Scientist: The target is acyl carrier protein from Saccharothrix: MTTAVPTHAEALAVVRGELARQLAVDVELIPPTARVYELPEVDSMKLMAALVAIEQRYGVTVEQSAEVVHLTIDELTAILVTTIEGQRA

The starting minibinder is: LREYFKETRSEFEGLYAAYLSIAIDEGNEKKAKKLRKIKEEFEKELEELEEDEEVTELDIKELLLKYSMKMFFEYRKN

Co-folded model of the target and the binder:
């Protein structure tokens, strides 16, 4: 667990990488502008696994609603960074 | 597309049954009530999609994902 708040770019790379891993697709298929529900091969189990893995990496819990599926990857990343900032303060 | 609706219902029902079973085993009636409400909302919206001649597989996938995640977030509130 890191104690520093990641930059948006750093967090974005982690988010995209973890999603690519769980979905078993190239990270290039997960552009920052894509919405979560649009991702190739996405289902709820893979999405849950990705979110939990990201939370474990940063030692946080992301409190979000089901509307997360409508967020872009950029928006999800912004929420993650904000969550990390709040929980490290 | 009709088969996709069937598969979607089957997948949702399996997840719902699992979450509901856990809530019942814990004696958590408030969570069970919320899960039943989520199921009712899902079924209503899915029926609306079945009536829409312009519906796509992506629309159905979106709905399934939305409501599956709704159950997930409800469950982890404990």
């Amino acid at each position: 667990m890191t104690t520093a708040v990641p930059t948006h770019a750093e967090a974005l790379a982690v988010v995209r990488g973890e999603l690519a891993r769980q979905l078993a697709v190239d990270v290039e298929l997960i552009p920052p502008t894509a919405r979560v529900y649009e991702l190739p091969e996405v289902d709820s189990m893979k999405l849950m696994a990705a979110l939990v893995a990201i939370e474990q990496r940063y030692g946080v819990t992301v409190e979000q609603s089901a509307e997360v599926v409508h967020l872009t990857i950029d928006e999800l990343t912004a929420i993650l960074v904000t969550t990390i900032e709040g929980q490290r303060a | 597309l009709r088969e996709y609706f069937k598969e979607t219902r089957s997948e949702f029902e399996g997840l719902y049954a699992a979450y509901l079973s856990i809530a019942i085993d814990e004696g958590n009636e408030k969570k069970a009530k919320k899960l039943r409400k989520i199921k009712e909302e899902f079924e209503k919206e899915l029926e609306e999609l079945e009536e829409d001649e312009e519906v796509t597989e992506l629309d159905i996938k979106e709905l399934l994902l939305k409501y599956s995640m709704k159950m997930f977030f409800e469950y982890r509130k404990n």

All structures and outcomes here come from computation, and none is measured in an experiment.

What does S68A+R76N do to the binder?

Colleague: Computed binding goes down, so the starting design remains the template. Binder R76 forms a salt bridge with target E55, whereas the shorter, neutral N76 holds no lasting contact. Position 68 only grazes target S44 as either serine or alanine. Binder M69 and F73 gain some packing, but not enough to compensate. The lost charge pair is the likelier cause, though the edits come together.

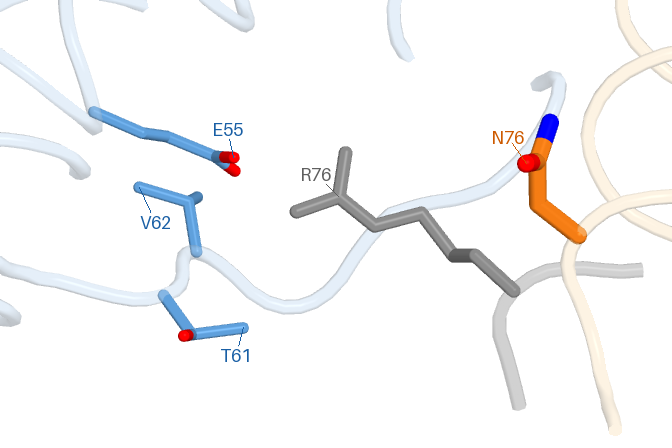
R76N near target E55, T61 and V62, with the old side chain in gray, the new one in orange and target residues in blue. Here and below, any dashes link polar atoms that lie close in one sampled model; the text follows the consensus of the predictions, so the two can differ.

Scientist: What about L65Q+F72Y?

Colleague: That mutant is predicted to destabilize the complex greatly. In the template, L65 nestles among target Y37, V42, D43, S44, L47 and V69, and F72 lies against target M48. The mutant has no reliable placement, so its contacts cannot be read. A polar amide in that largely greasy pocket is plausibly costly, but F72Y may contribute.

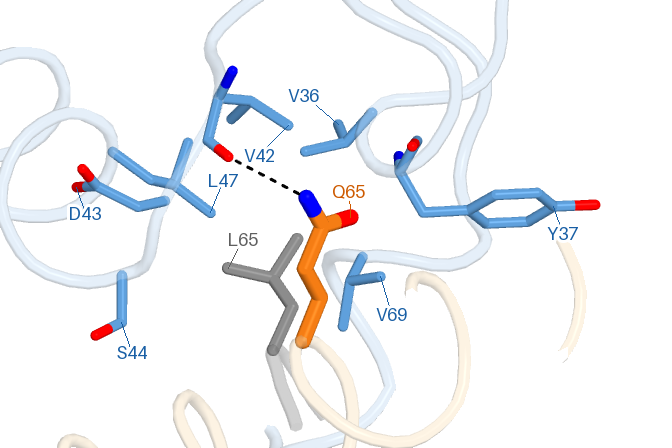
L65Q with target V36, Y37, V42, D43, S44, L47 and V69.

Scientist: And K66Y?

Colleague: It is computed to be favorable and becomes the template. The binder's lysine only skims target A66, E67, V69 and H70. Tyrosine packs against them and hydrogen-bonds to E67. Its broad ring probably covers this patch better than a flexible chain, while still offering a polar tip.

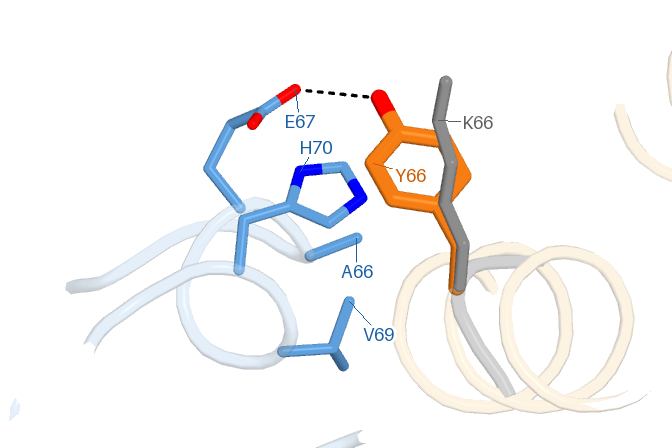
K66Y beside target A66, E67, V69 and H70.

Scientist: How does L65F+K70F+F72R fare on that template?

Colleague: Computed binding falls steeply, and the edits are dropped. The mutant cannot be placed on the target with any certainty. It enlarges the pocket-filling leucine, replaces the lysine resting on target A66, and puts a charge where a ring meets target M48. Any of these could be responsible.

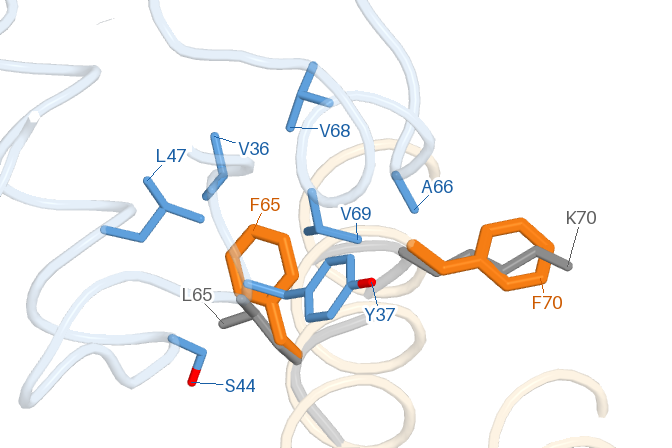
L65F and K70F laid onto the template's pose, near target Y37, S44, L47, A66 and V69.

Scientist: What happens with E11N+F72L?

Colleague: Computed binding goes up, and both edits enter the template. Binder E11, on helix 1, sits near the like charge of target D43; N11 is neutral and makes no persistent contact. Binder F72 touches only target M48, while L72 also reaches S44 and M45. Binder F73 and R76 now meet target M48, and binder L58 meets target E38, although F73 leaves target V68. Less repulsion, a closer fit or both could explain the gain.

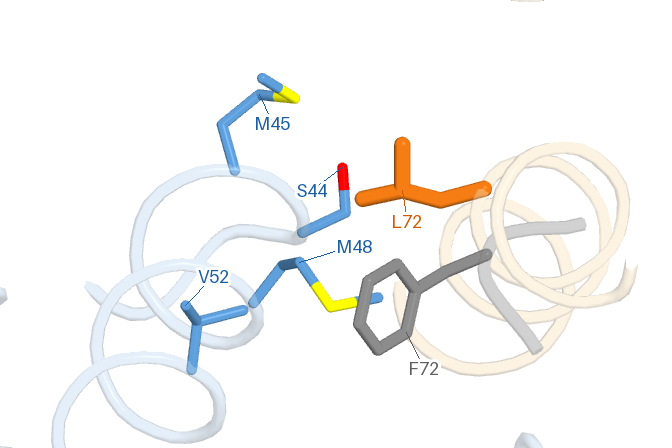
F72L with target S44, M45, M48 and V52.

Scientist: And A18V+Y19L+E53P?

Colleague: Together they are predicted to stabilize the complex, so all are carried forward. Binder positions 18, in helix 1, and 53, in a loop, have no lasting target contact before or after, and Y19L removes a faint touch on target M45. Binder F73 regains target V68, but the edited residues' contacts do not explain the result.

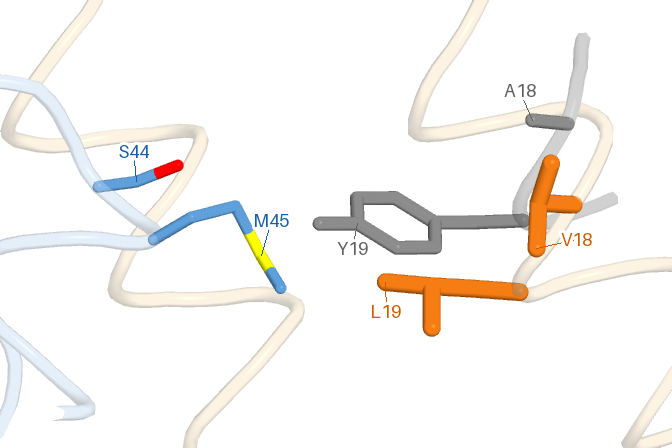
Y19L and A18V, shown with target S44 and M45.

Scientist: What does L15F+L65V+S68E give?

Colleague: It is computed to be unfavorable, and the template stands. Binder F15 gains packing against target M45, and E68 hydrogen-bonds to target S44. However, binder V65 keeps only target V69 out of the leucine's whole pocket, and F73 loses target V68. I infer that the added contacts cannot make up for an underfilled pocket, though no edit is isolated here.

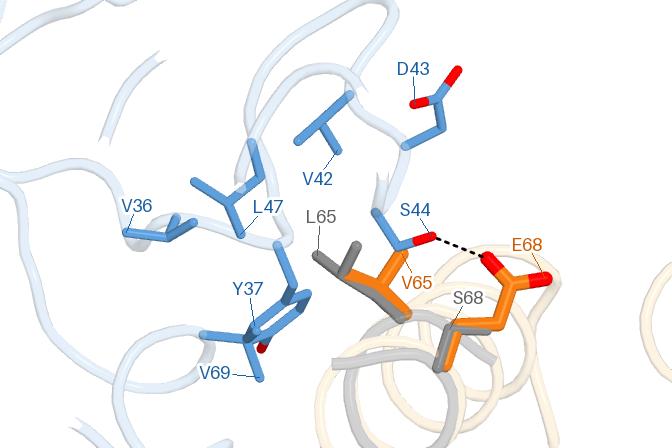
L65V and S68E near target Y37, V42, D43, S44, L47 and V69.

Scientist: How about E62Y?

Colleague: Computed binding drops, so E62 stays. The binder's glutamate lies against target Y37 and H70 and hydrogen-bonds to H70. Tyrosine keeps that packing and adds target V69, but the hydrogen bond goes, and binder Y66 loses its own contact with H70. The new ring may crowd the tyrosine one helical turn away.

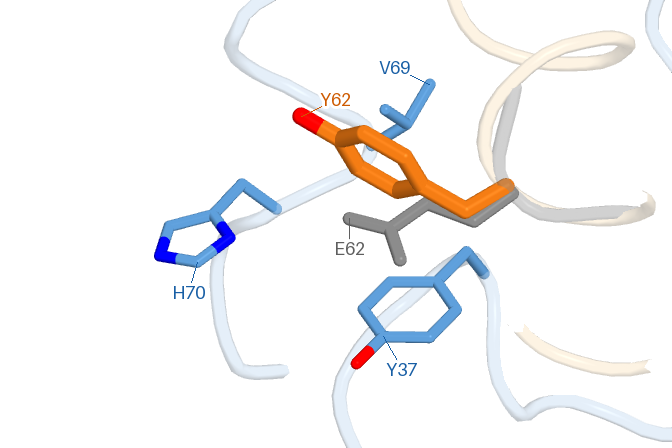
E62Y beside target Y37, V69 and H70.

Scientist: What is the effect of D25G?

Colleague: Computed binding is essentially unchanged, and the edit is not kept. Neither aspartate nor glycine at this helix 1 position engages the target, which fits a neutral result.

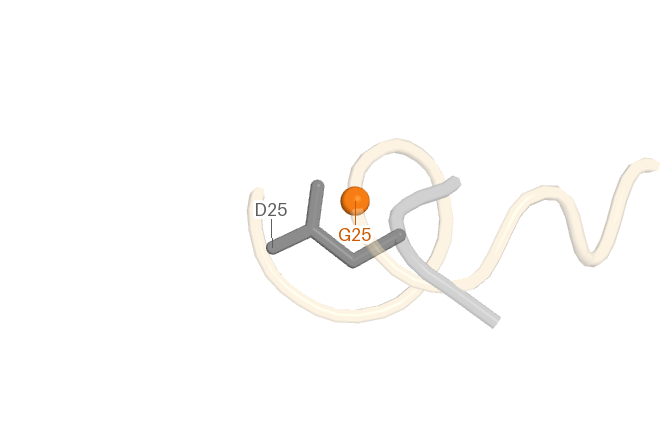
D25G on the binder, with no target residue near enough to draw.

Scientist: And E62I?

Colleague: It is computed to be about neutral, so the template keeps glutamate. Isoleucine retains target Y37 but gives up H70. Binder K61 loses its hydrogen bond to the backbone of target L39, L65 loses target V42 and L47, and F73 gains target L51. The contacts do not explain why this comes out even. Still, the hydrogen bond to H70 seems dispensable, so its loss alone is unlikely to account for E62Y.

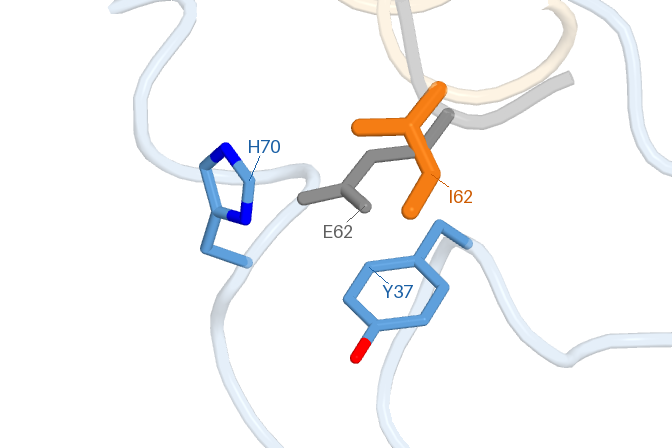
E62I next to target Y37 and H70.

Scientist: What does F73Y do?

Colleague: The predicted stability of the complex hardly moves, and F73 stays. Either ring rests on target M48, Q64, S65 and A66, though tyrosine loses V68. The shared aromatic face appears to do the work, and the hydroxyl finds no hydrogen bond to the target.

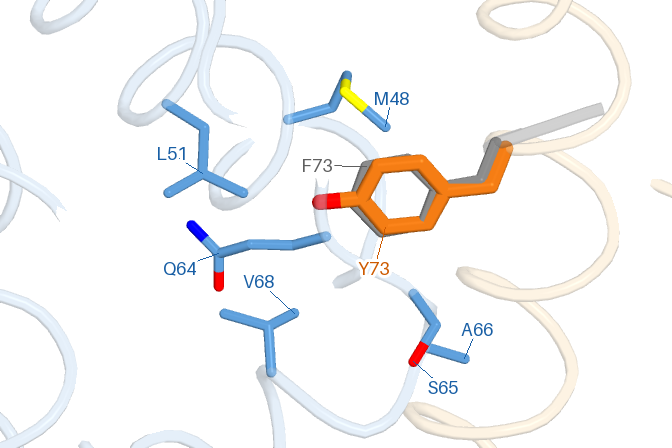
F73Y among target M48, L51, Q64, S65, A66 and V68.

Scientist: And M69L?

Colleague: That edit is predicted to destabilize the complex and is left out. Binder M69 spans target S44, L47, M48, A66 and V69, whereas leucine reaches only M48. Binder F73 also slips off target V68. Both side chains are hydrophobic, so the difference is probably shape: methionine's long, unbranched chain can extend where leucine cannot.

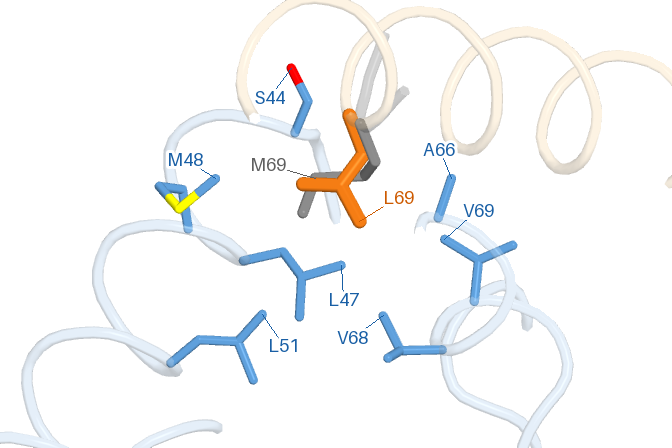
M69L with target S44, L47, M48, A66 and V69.

Scientist: How does R76E fare?

Colleague: It is computed to be strongly unfavorable, so R76 is retained. The binder's arginine leans on target M48 and pairs with E55. With glutamate the binder docks differently, and E76 ends up against target Y37 and H70, hydrogen-bonding to H70. Reversing the charge presumably turns attraction to E55 into repulsion and disfavors the original arrangement.

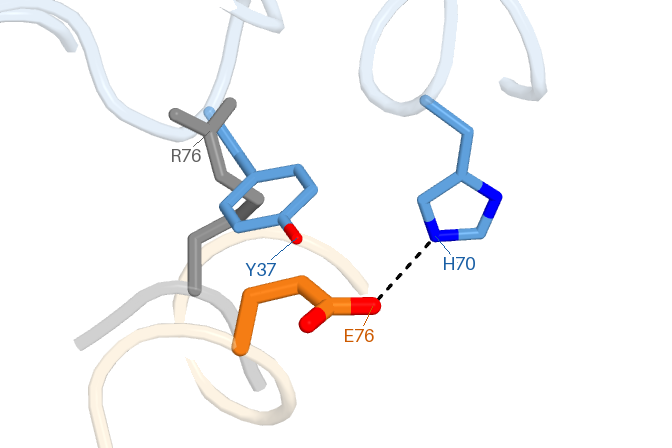
R76E near target Y37 and H70, with the old binder laid onto the new pose.

Scientist: What about Y75A?

Colleague: Computed binding rises, and this mutant is the new template. Binder position 75 lies on helix 3, but neither tyrosine nor alanine keeps a contact with the target, so the contacts offer no explanation. Alanine's preference for helices might help, though that is a guess.

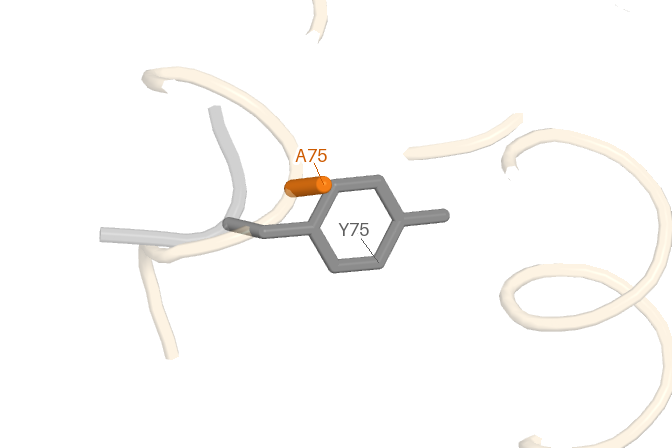
Y75A on the binder, with no target residue within drawing range.

Scientist: And K70R?

Colleague: It makes no appreciable difference to computed binding, and K70 stays. Both side chains are long and positive, and both rest against target A66. Arginine's larger head finds no additional partner.

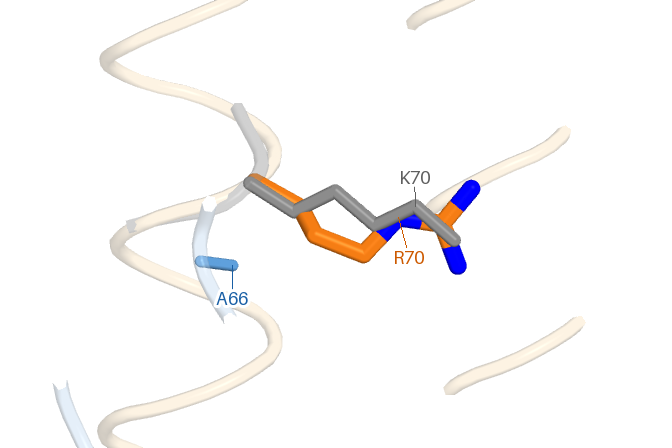
K70R beside target A66.

Scientist: What happens with E54N?

Colleague: The complex is predicted to be about as stable as before, so the template is unchanged. This binder loop position has no regular contact with the target, whether charged or neutral.

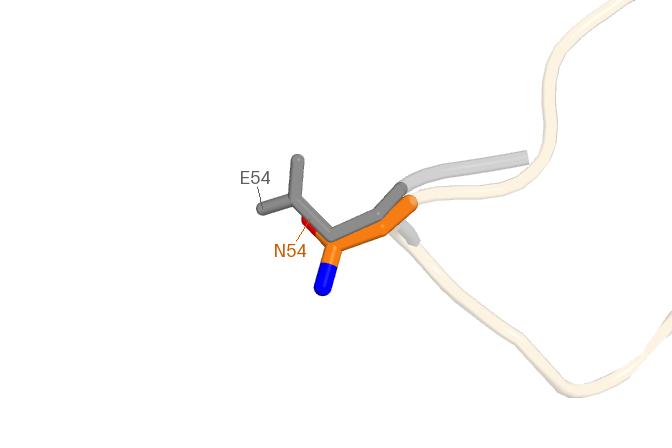
E54N on the binder, with no target residue close enough to show.

Scientist: How about Y66T+S68L+M69V?

Colleague: Computed binding goes down sharply, and none of the edits is kept. Binder T66 hydrogen-bonds to target H70 but gives up the tyrosine's packing and its bond to target E67. Valine at binder position 69 keeps target S44, A66 and V69 while losing L47 and M48. Binder L68 settles against target S44, but L65 loses target L47. Shortening two broadly engaged side chains probably outweighs that gain, though their shares cannot be separated.

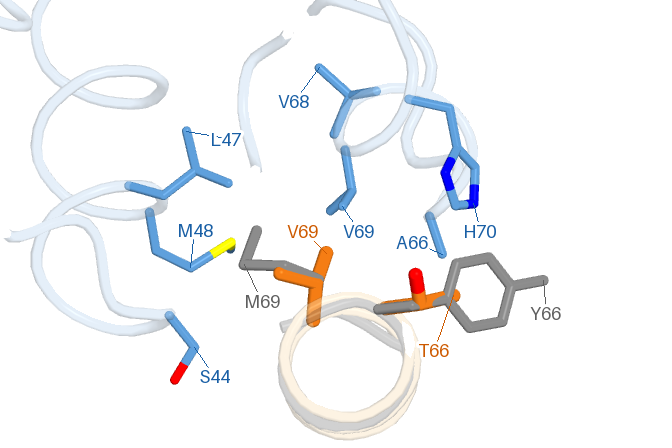
M69V and Y66T near target S44, L47, M48, A66, V69 and H70.

Scientist: What does F73P give?

Colleague: It is predicted to destabilize the complex severely and is discarded. The binder's phenylalanine covers target M48, Q64, S65, A66 and V68, while proline merely brushes M48 and Q64. Proline also lacks the backbone NH used in helical hydrogen bonds, so it may distort helix 3 as well.

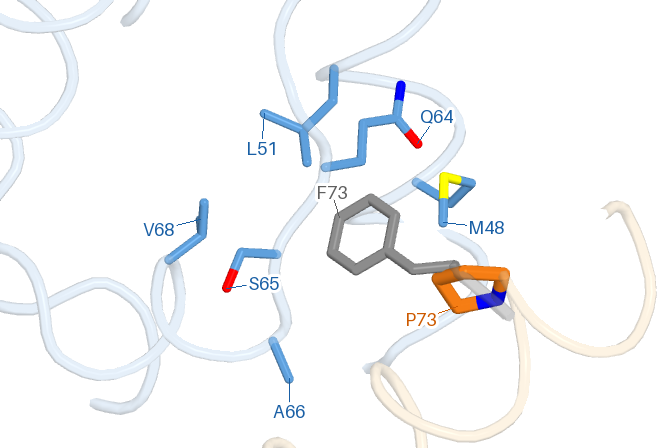
F73P with target M48, L51, Q64, S65, A66 and V68.

Scientist: And L65F by itself?

Colleague: It is computed to be highly unfavorable, and L65 stays. The ring touches all of the leucine's neighbors on the target plus V36, but binder M69 loses target M48. Phenylalanine probably overfills the pocket and disturbs the packing next door, so touching more residues need not mean fitting better. This edit could be enough to explain the result for L65F+K70F+F72R, although that does not clear the other two.

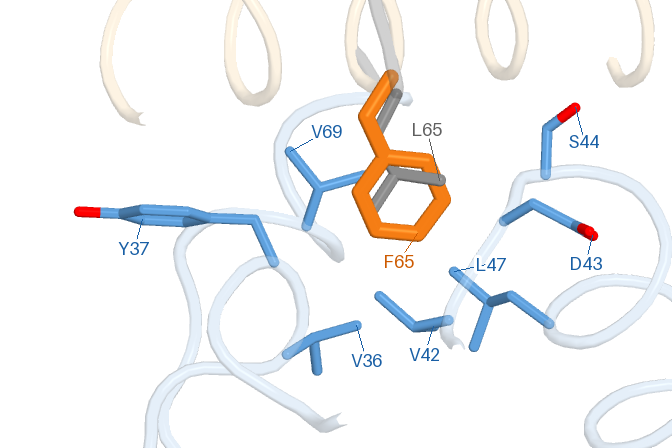
L65F among target V36, Y37, V42, D43, S44, L47 and V69.

Scientist: Which design comes out best overall?

Colleague: The template carrying E11N+A18V+Y19L+E53P+K66Y+F72L+Y75A. Its computed binding is far above that of the starting design, and its interface is predicted with confidence. Its sequence is: LREYFKETRSNFEGLYAVLLSIAIDEGNEKKAKKLRKIKEEFEKELEELEEDPEVTELDIKELLLYYSMKMLFEARKN

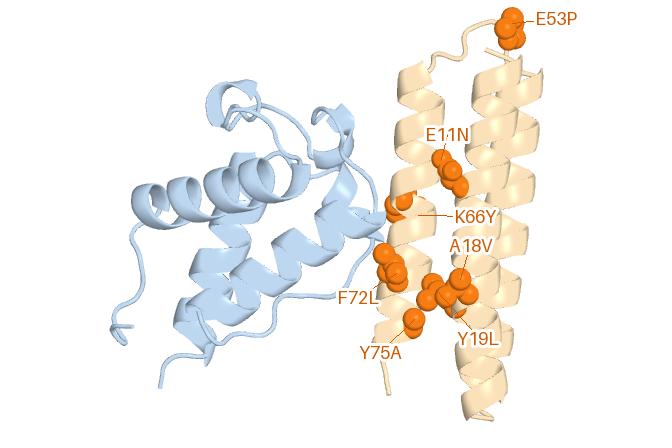
The whole final complex, with the target in pale blue, the binder in pale orange and side chains that differ from the start as orange spheres.

Scientist: What does this target want from a binder?

Colleague: The predictions favor one face of helix 3, with a closely fitted hydrophobic middle. Binder position 65 suits leucine, in the pocket lined by target Y37, V42, L47 and V69. Position 69 suits methionine, stretching from target L47 and M48 to A66. Position 73 suits an aromatic ring, phenylalanine or tyrosine, over target M48 and Q64 to A66. Tyrosine at binder position 66 adds packing and a hydrogen bond to target E67.

Toward the ends of that face, they favor binder R76 opposite target E55, and retain binder L58, K61 and E62 around target Y37, with isoleucine tolerated at 62. Binder position 70 takes lysine or arginine. Leucine at 72 and a neutral residue at 11 are favored as a pair, while Y75A and the combined A18V+Y19L+E53P help for reasons the contacts do not reveal.

The predictions argue against tyrosine at binder position 62, a bulky ring at 65, shorter branched chains at 69, proline at 73 and a negative charge at 76. Judging from mutants with several edits, a smaller or polar residue at 65 and a neutral one at 76 are probably also best avoided.